Antibody Fv design against a peptidase C39-like domain-containing protein

Target, a peptidase C39-like domain-containing protein from Erysipelotrichales: MARVLNSYLFPGTSIPSADEPGYHVQTLSPDDHTQDASDTFSRRCVQNIDDGYPVFAAVDLNALYPALAHANHMVIVIGYEKNKDQITSYYIIDPYPPVQDEVHRGLKQFTAQELVRAILVNEEPAYIW

Starting Fv, with VH and VL each numbered sequentially: VH: EVQLQQSGAELVKPGASVKLSCTASGFTFTDSQMHWVKQRPEKGLEWIGRINPKNGKIKYDPKFQDKATITADTSSNTAYLQLSSLTSEDTAVYYCAGFKRHSLLYWGQGTTLTVSS VL: DIQMTQSPASLSASVGETVTITCRASGNIIQLLAWYQQKQGKSPQLLVYNTNNLADGVPSRFSGSGSGTQYSLKINSLQPEDFGSYYCQHGYDKPLTFGGGTKLEIK

The two are predicted to dock like this:
């Protein structure tokens, strides 16, 4: 996905290194220190959203919606709520019609811990930032 | 089918060292972390540590840091637990386990270690 | 490091009863919590992962719940094969500590 986004937004660009402009892929591992990974995700969400760019998160569908089966799923992080420099919740767009409703469409709000957990428990934990 | 086959029971003297083994089959060895768990009689389960065979990274519970040494051999799909300076407190069943879904999904049959003079 | 406090340490119940075992974590583990069953003389077996997901082959009479620091395992309509020991474990950060265990015995 990141290569497709970058080729559309920044023609001729592939996946950049972390300190270059454009969208980046971050994968997560059971070797990661969970708190450090969560803090990094939080910081990158703030940076991207404040700059007018979303973050794309690969999540376990069941982790966000317990009535649904496990599946590698994509949500678009477009906003956050913060208290004293700590993100308390995220606003996401979920493009999956079965979880949408007539009032909010695909807009959902999850606590910071709910979203981070959903990324971590996914079969292939990753996000695009 | 995933299998974790552990080495046989050990009877050793205090002060000695022992090396227990755990051989994996039915999955790609480098795609999982190998964990070690201790269970003494009448005691619960205690997490000792783990190794990631792909990159060699090891983590121990601090209380086992000076007792245990975990290694892996990717050519034989085998993880090892070495225990040093054995005392009666090391008498236990030792399990290896494969990590998936933030939990220990696959378990070996256990190796009984008896430390006796 | 996160410590797990499991209760009760032992529990007597009859076939057909419903029982609940609880675990408290010393810090938020964001529902990264597993439950294991260990029958006498056997290796532990995973029952529940990530708080509320049943491992393959585990009967639906088992259910897990909880969030933050408080978690529980519920066993509805106990069967003879359910007696044994139960352990919780967090999967948040190393060390991956276990609860002290619950021995479930037939009354």
């Amino acid at each position: 996905m990141a290569r497709v986004l970058n080729s559309y937004l920044f023609p001729g660009t592939s996946i950049p290194s972390a300190d270059e402009p454009g969208y980046h892929v971050q994968t997560l591992s059971p070797d990661d220190h969970t708190q450090d990974a969560s803090d990094t995700f939080s910081r990158r969400c703030v940076q991207n959203i404040d700059d007018g760019y979303p973050v794309f998160a690969a999540v376990d569908l069941n982790a966000l919606y317990p009535a649904l089966a496990h599946a590698n799923h994509m949500v678009i992080v477009i906003g956050y709520e913060k208290n004293k420099d700590q993100i308390t919740s995220y606003y996401i767009i979920d493009p999956y019609p079965p979880v949408q409703d007539e009032v909010h469409r695909g807009l959902k709000q999850f606590t910071a811990q709910e979203l981070v957990r959903a990324i971590l428990v996914n079969e292939e934990p990753a996000y695009i930032w | 089918e995933v299998q974790l086959q552990q080495s046989g029971a050990e009877l050793v003297k205090p002060g000695a060292s022992v090396k227990l083994s755990c051989t994996a089959s039915g999955f790609t060895f480098t795609d999982s972390q190998m964990h070690w768990v201790k269970q003494r009689p009448e005691k619960g389960l205690e997490w000792i540590g783990r190794i990631n065979p792909k990159n060699g990274k090891i983590k121990y519970d601090p209380k086992f840091q000076d007792k245990a040494t975990i290694t892996a051999d990717t050519s034989s799909n085998t993880a090892y637990l070495q225990l040093s300076s054995l005392t009666s407190e090391d008498t236990a069943v030792y399990y290896c386990a494969g990590f998936k879904r933030h939990s220990l999904l696959y378990w070996g049959q256990g190796t009984t270690l008896t430390v006796s003079s | 490091d996160i410590q797990m406090t499991q209760s009760p340490a032992s529990l007597s119940a009859s076939v057909g009863e419903t029982v609940t075992i609880t675990c408290r974590a010393s810090g938020n583990i964001i529902q990264l919590l597993a439950w294991y069953q260990q029958k006498q003389g056997k290796s532990p077996q995973l029952l529940v992962y990530n708080t509320n997901n049943l491992a393959d082959g585990v009967p639906s009479r088992f259910s897990g719940s909880g969030s933050g620091t408080q978690y529980s395992l519920k066993i509805n309509s106990l069967q003879p094969e359910d007696f044994g020991s139960y352990y919780c474990q967090h999967g948040y950060d190393k060390p991956l500590t276990f609860g002290g265990g619950t021995k479930l015995e037939i009354k």

Every structure and binding outcome described here was predicted by computation rather than measured.

1. The first change was VL I30->E, in CDR-L1, where the isoleucine lay against Q113 and R117 on a target helix. This variant was predicted to be a far weaker binder than the starting design, which remained the incumbent, the best design so far. The Fv could not be placed reliably on the target. A glutamate might have been expected to pair with target R117, but the site probably depended more on nonpolar contact.

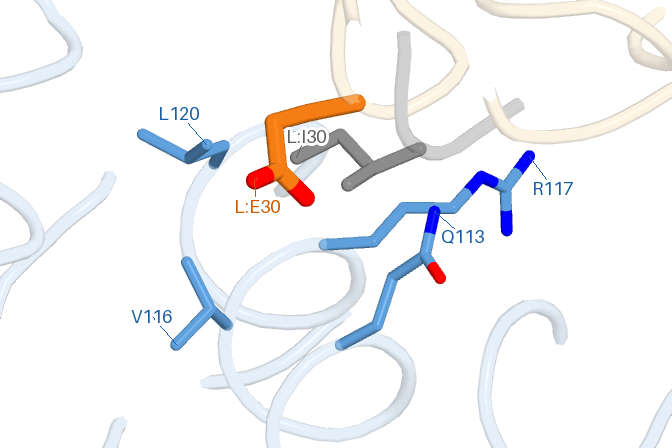
VL I30->E, with the old side chain in gray, the new one in orange, and target Q113, V116, R117 and L120 in blue. The close-ups each come from a single predicted structure, whose polar contacts are dashed; the text counts only contacts that most of the models share.

2. VL N52->I replaced a CDR-L2 asparagine that only grazed target R117. Following this change, the modelled complex was far less stable, and the incumbent stood. No dependable binding arrangement emerged. So slight an original contact did not explain the loss, although a wholly nonpolar side chain may have suited this loop position poorly.

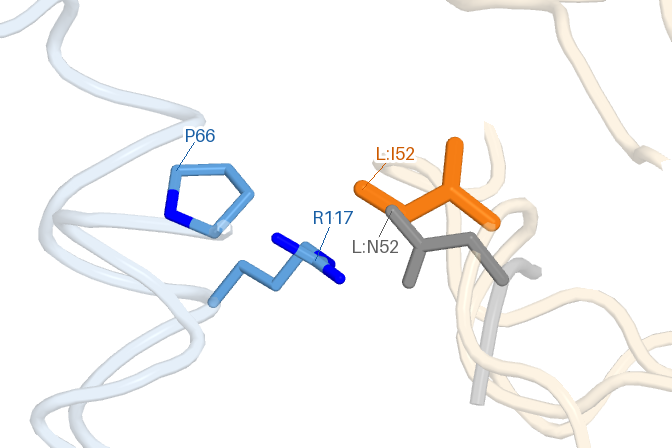
VL N52->I, shown with target P66 and R117.

3. In CDR-L1, VL Q31 rested against target R117. The change modelled here was VL Q31->W, and it appeared to impair binding severely, so the glutamine stayed. The position of the Fv became uncertain. One plausible reading was that the rigid indole ring needed more room than was available beside the target helix.

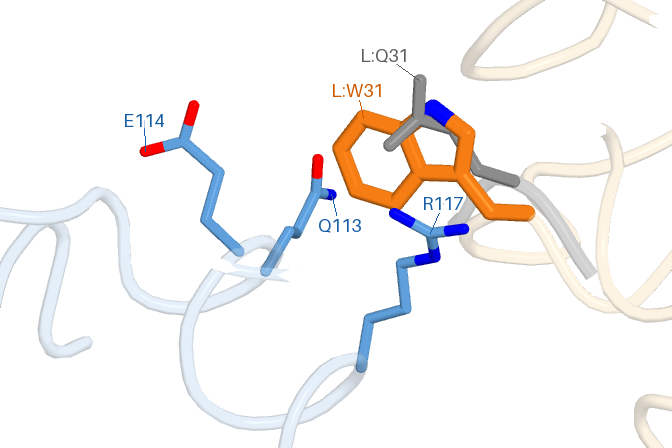
VL Q31->W, shown with target Q113, E114 and R117.

4. VL I30->Q put a neutral amide in place of the isoleucine that contacted target Q113 and R117. With it in place, predicted binding fell sharply, and the incumbent was retained. The complex was too uncertain for new contacts to be read. Since glutamine failed as glutamate had, loss of hydrophobic surface was a likelier cause than negative charge alone.

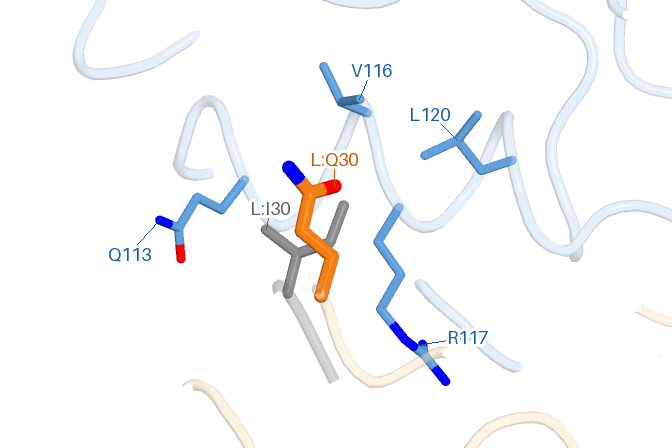
VL I30->Q, shown with target Q113, V116, R117 and L120.

5. VH Q33->A shortened a CDR-H1 residue that hydrogen-bonded to D31 in a target loop. The prediction was a likely better binder, and this variant became the incumbent. The alanine hardly reached target D31, and VH N55 also lost its hydrogen bond to that residue. However, VL K94 left the backbone of target P30 to form a salt bridge with target D31 and a hydrogen bond to its backbone, while VH H102 gained contact with target P30. Removing the glutamine may have let the loop settle among better partners.

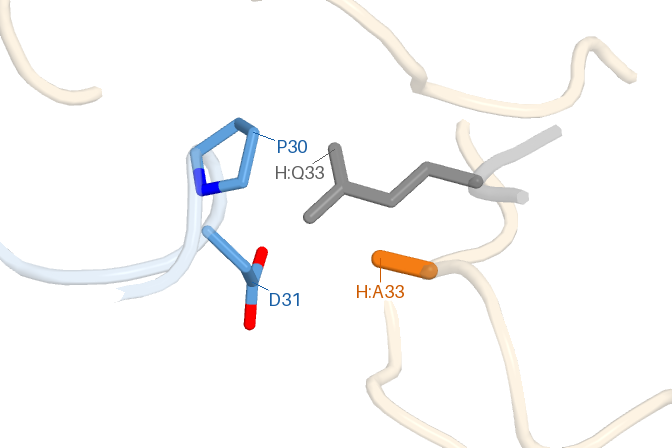
VH Q33->A, shown with target P30 and D31.

6. VL I30->T altered the isoleucine that, in the new incumbent, touched target Q113 and R117 and bonded to the latter through its own backbone. The variant was computed to be a much weaker binder and was dropped. Threonine kept the backbone hydrogen bond and the contact with target Q113, but no longer packed against target R117. VL D93 also lost a hydrogen bond to the backbone of target Q35. Threonine branches like isoleucine but is smaller and more polar, which again suggested a need for nonpolar bulk.

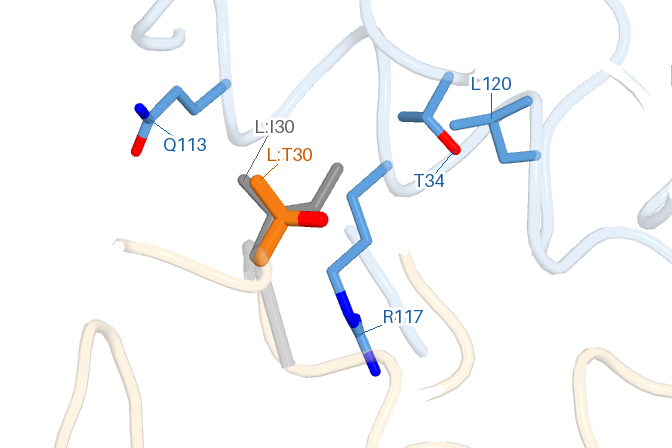
VL I30->T, shown with target T34, Q113, R117 and L120.

7. VH N52->R, in CDR-H2, replaced an asparagine that hydrogen-bonded to target D31. After this change the complex was predicted to be less stable, so the asparagine was kept. The arginine lay against target D31 and formed a salt bridge with it. That aspartate already paired with VH R50 and VL K94, so another large cation may have cost more in crowding and repulsion than it returned.

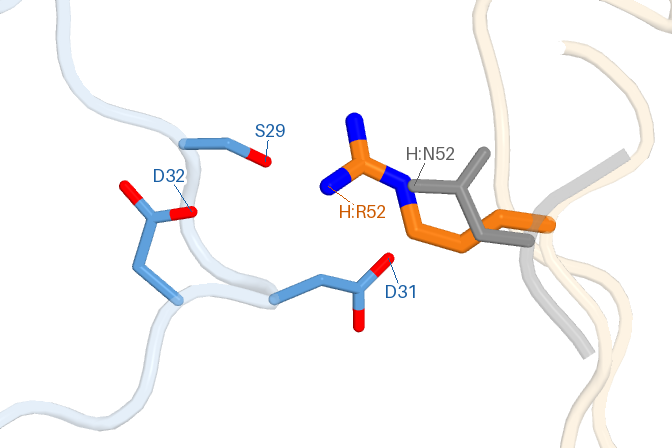
VH N52->R, shown with target S29, D31 and D32.

8. In CDR-L3, VL K94 held target D31 through a salt bridge and a hydrogen bond to its backbone. When VL K94->N was modelled, it appeared to weaken binding greatly, and the incumbent stood. The asparagine made no consistent contact with the target. It presumably lacked both the reach and the positive charge that had let lysine engage the aspartate.

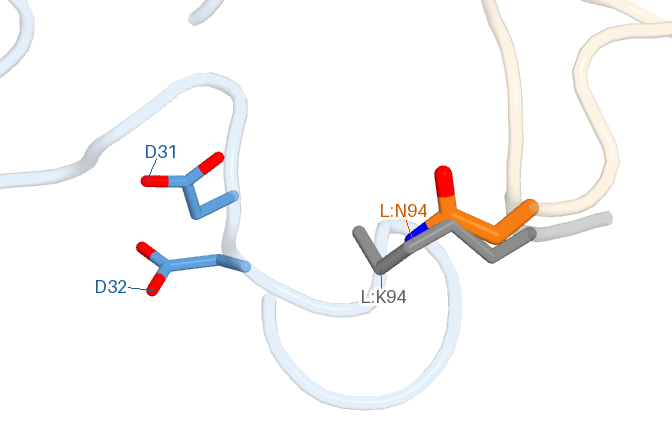
VL K94->N, shown with target D31 and D32.

9. VL N50->I changed a CDR-L2 residue that sat against target V121 and hydrogen-bonded through its backbone to target R117. With isoleucine there, computed binding dropped steeply, and the change was discarded. No trustworthy placement was found. A neighboring valine might seem to invite a hydrophobic partner, but the compact, polar asparagine apparently fitted this spot or supported its own loop better.

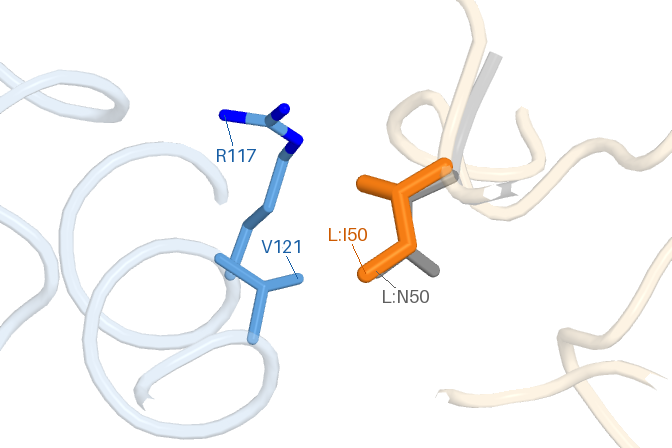
VL N50->I, shown with target R117 and V121.

10. VH R101->N/VL K94->E combined changes in CDR-H3 and CDR-L3. The arginine had only brushed target P30 and E123, whereas the lysine had bonded to both the side chain and the backbone of target D31. The pair was predicted to give a poorer binder than the incumbent and was not kept. VH N101 found no lasting target contact, VL E94 brought a negative charge close to target D31, and VH R50 lost its salt bridge to that aspartate. Repulsion probably contributed, although neither change was tested alone. The contacts did not explain why the loss was milder than with VL K94->N.

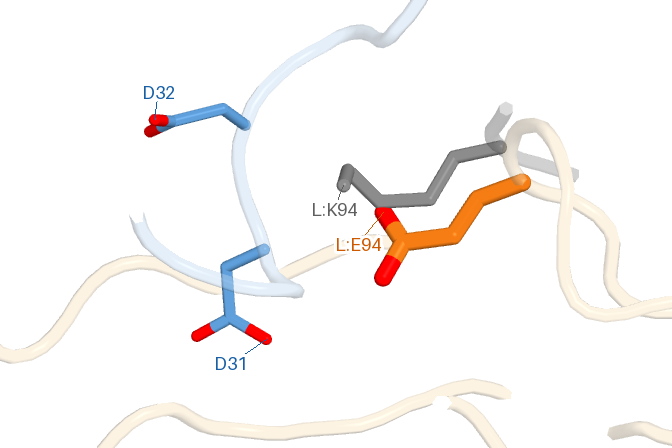
VL K94->E, shown with target D31 and D32.

11. VH N52->H exchanged the asparagine hydrogen-bonded to target D31 for a histidine. Relative to the incumbent, this variant was a weaker binder in the prediction, and it was set aside. The ring leaned on target D31 without making the hydrogen bond. Taken with the arginine result, this suggested that a small, well-placed donor served the position better than a larger side chain.

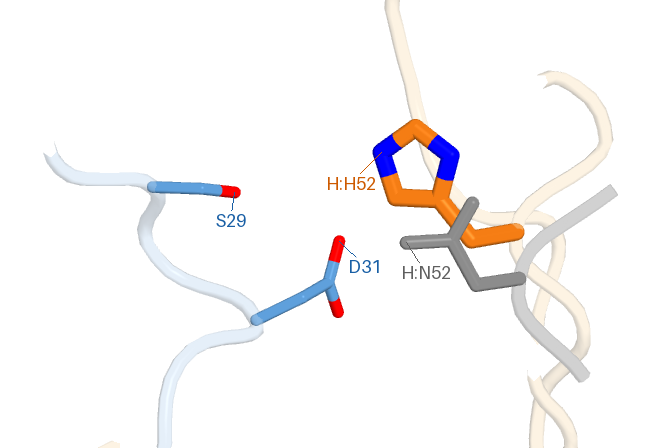
VH N52->H, shown with target S29 and D31.

12. VL I30->W/VL Q31->G changed adjacent CDR-L1 residues. The isoleucine contacted target Q113 and R117, with a backbone hydrogen bond to the latter, and the glutamine both touched and hydrogen-bonded to that same arginine. Following these changes, the computed complex was more stable, and the variant became the incumbent, with VH Q33->A carried along. Tryptophan kept the isoleucine's contacts and extended to target T34, S38, V116 and L120, spanning two helical segments. Glycine scarcely met target R117, and VL D93 lost its packing against target T34 and its hydrogen bonds to the backbones of target T34 and Q35. The broad ring may have outweighed those losses while glycine gave it room, but the credit belonged to the pair.

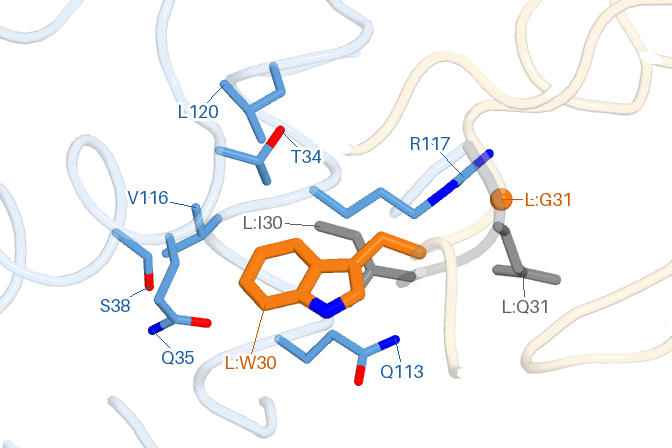
VL I30->W/VL Q31->G, shown with target T34, Q35, S38, Q113, V116, R117 and L120.

13. VL N50 still lay against target V121, with its backbone bonded to target R117. The change modelled in this case was VL N50->M, which appeared to impair binding heavily and was not adopted. The binding geometry was left unresolved. Flexible methionine had now failed like branched isoleucine, so greater bulk or loss of the amide seemed a better explanation than branching.

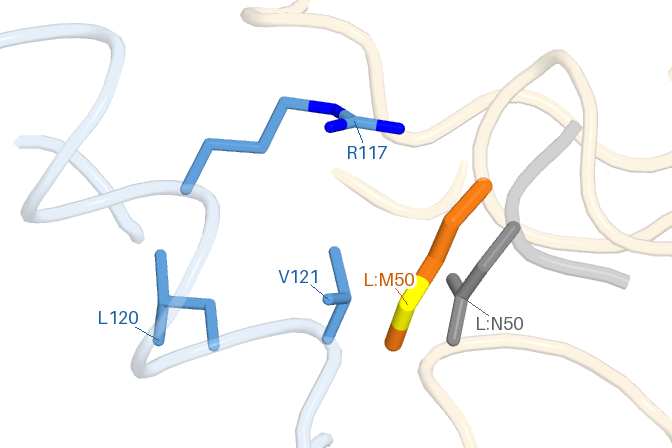
VL N50->M, shown with target R117, L120 and V121.

14. VL W30->L/VL L32->S made two CDR-L1 side chains smaller. The tryptophan had covered target T34, S38, Q113, V116, R117 and L120, while VL L32 had only marginal contact with target T34 and V121. With both changes in place, expected binding fell far below that of the incumbent, which was retained. The Fv had no well-defined position on the target. Loss of the large ring was a plausible cause, but VL L32 may also have supported the loop, and the effects could not be separated.

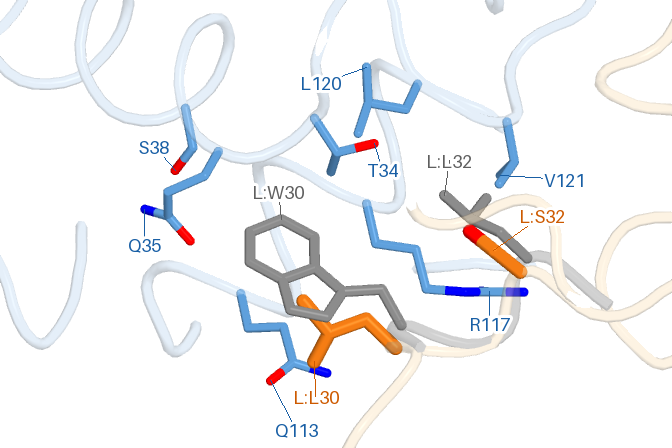
VL W30->L/VL L32->S, laid onto the incumbent's pose, with target T34, Q35, S38, Q113, R117, L120 and V121.

15. VL N52->T replaced the CDR-L2 asparagine that by this stage hydrogen-bonded to target N62 and H70. The computed verdict was a likely better binder, and the variant became the incumbent. Threonine made no persistent target contact, so the contacts did not account for the gain. A small polar residue may have favored the loop's own conformation in a way that isoleucine had not, although isoleucine had been tried in an earlier background.

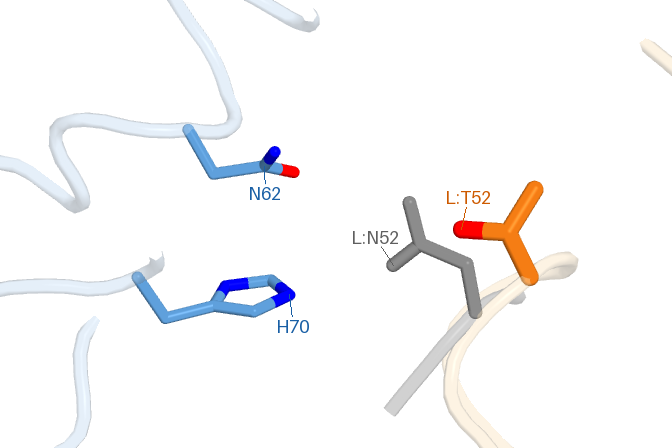
VL N52->T, shown with target N62 and H70.

16. VH H102->F/VL W30->I altered CDR-H3 and restored the original residue at VL position 30. The histidine had touched target P30 and L120 and hydrogen-bonded to the latter's backbone, while the tryptophan lay across target T34, S38, Q113, V116 and L120. This variant was predicted to be a weaker binder than the incumbent and was rejected. Phenylalanine kept the histidine's packing and added target V121, but lost the hydrogen bond. Isoleucine preserved the backbone bond to target R117 yet contacted only that residue and target Q113, and VL D93 regained contact with target T34. The smaller covered surface, the missing hydrogen bond, or both could have caused the decline.

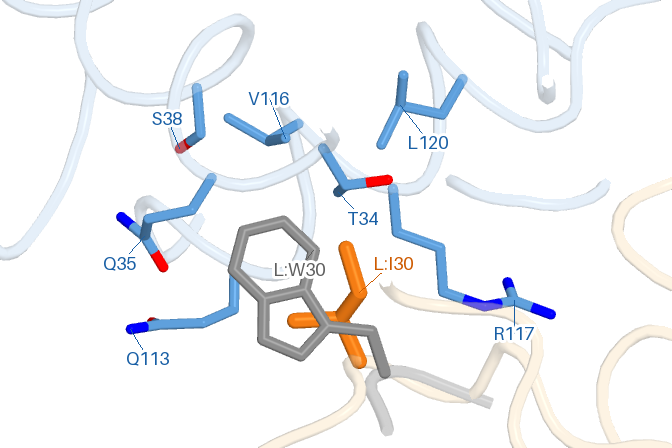
VL W30->I, shown with target T34, Q35, S38, Q113, V116, R117 and L120.

The best design overall carried VH Q33->A/VL I30->W/VL Q31->G/VL N52->T. It was predicted to bind far better than the starting Fv, and its interface was modelled with confidence.

Final Fv: VH: EVQLQQSGAELVKPGASVKLSCTASGFTFTDSAMHWVKQRPEKGLEWIGRINPKNGKIKYDPKFQDKATITADTSSNTAYLQLSSLTSEDTAVYYCAGFKRHSLLYWGQGTTLTVSS VL: DIQMTQSPASLSASVGETVTITCRASGNIWGLLAWYQQKQGKSPQLLVYNTTNLADGVPSRFSGSGSGTQYSLKINSLQPEDFGSYYCQHGYDKPLTFGGGTKLEIK

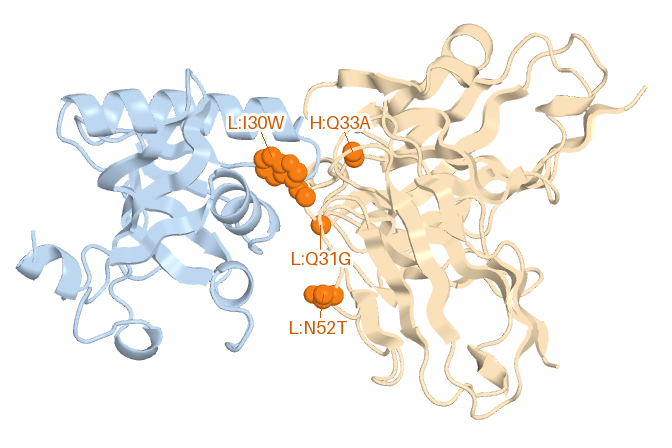
The whole final complex, with the target in pale blue, the Fv in pale orange, and the side chains that differ from the start as orange spheres.

On the target's helices, the predictions favored a large, mostly nonpolar side chain at VL position 30, best supplied by tryptophan with glycine beside it, reaching from target T34 and S38 to Q113, V116 and L120. They also favored the compact VL N50 against target V121. Around this patch, VL N28, Y92 and D93 hydrogen-bonded to target Q113, Q35 and H33 respectively, although those binder positions were never varied.

At target D31, the predictions favored positive charges from VH R50 and VL K94, a small neutral donor at VH N52, and alanine over glutamine at VH position 33. CDR-H3 completed the final interface, with VH F99 and H102 against target P30, the histidine also bonded to the backbone of target L120, and VH R101 paired with target E123. VL position 52 did best with threonine, even without a steady contact.

The changes to avoid, by these predictions, were polar side chains at VL position 30, tryptophan at VL 31, hydrophobic replacements at VL 50 or VL 52, larger residues at VH 52, and loss of the lysine at VL 94.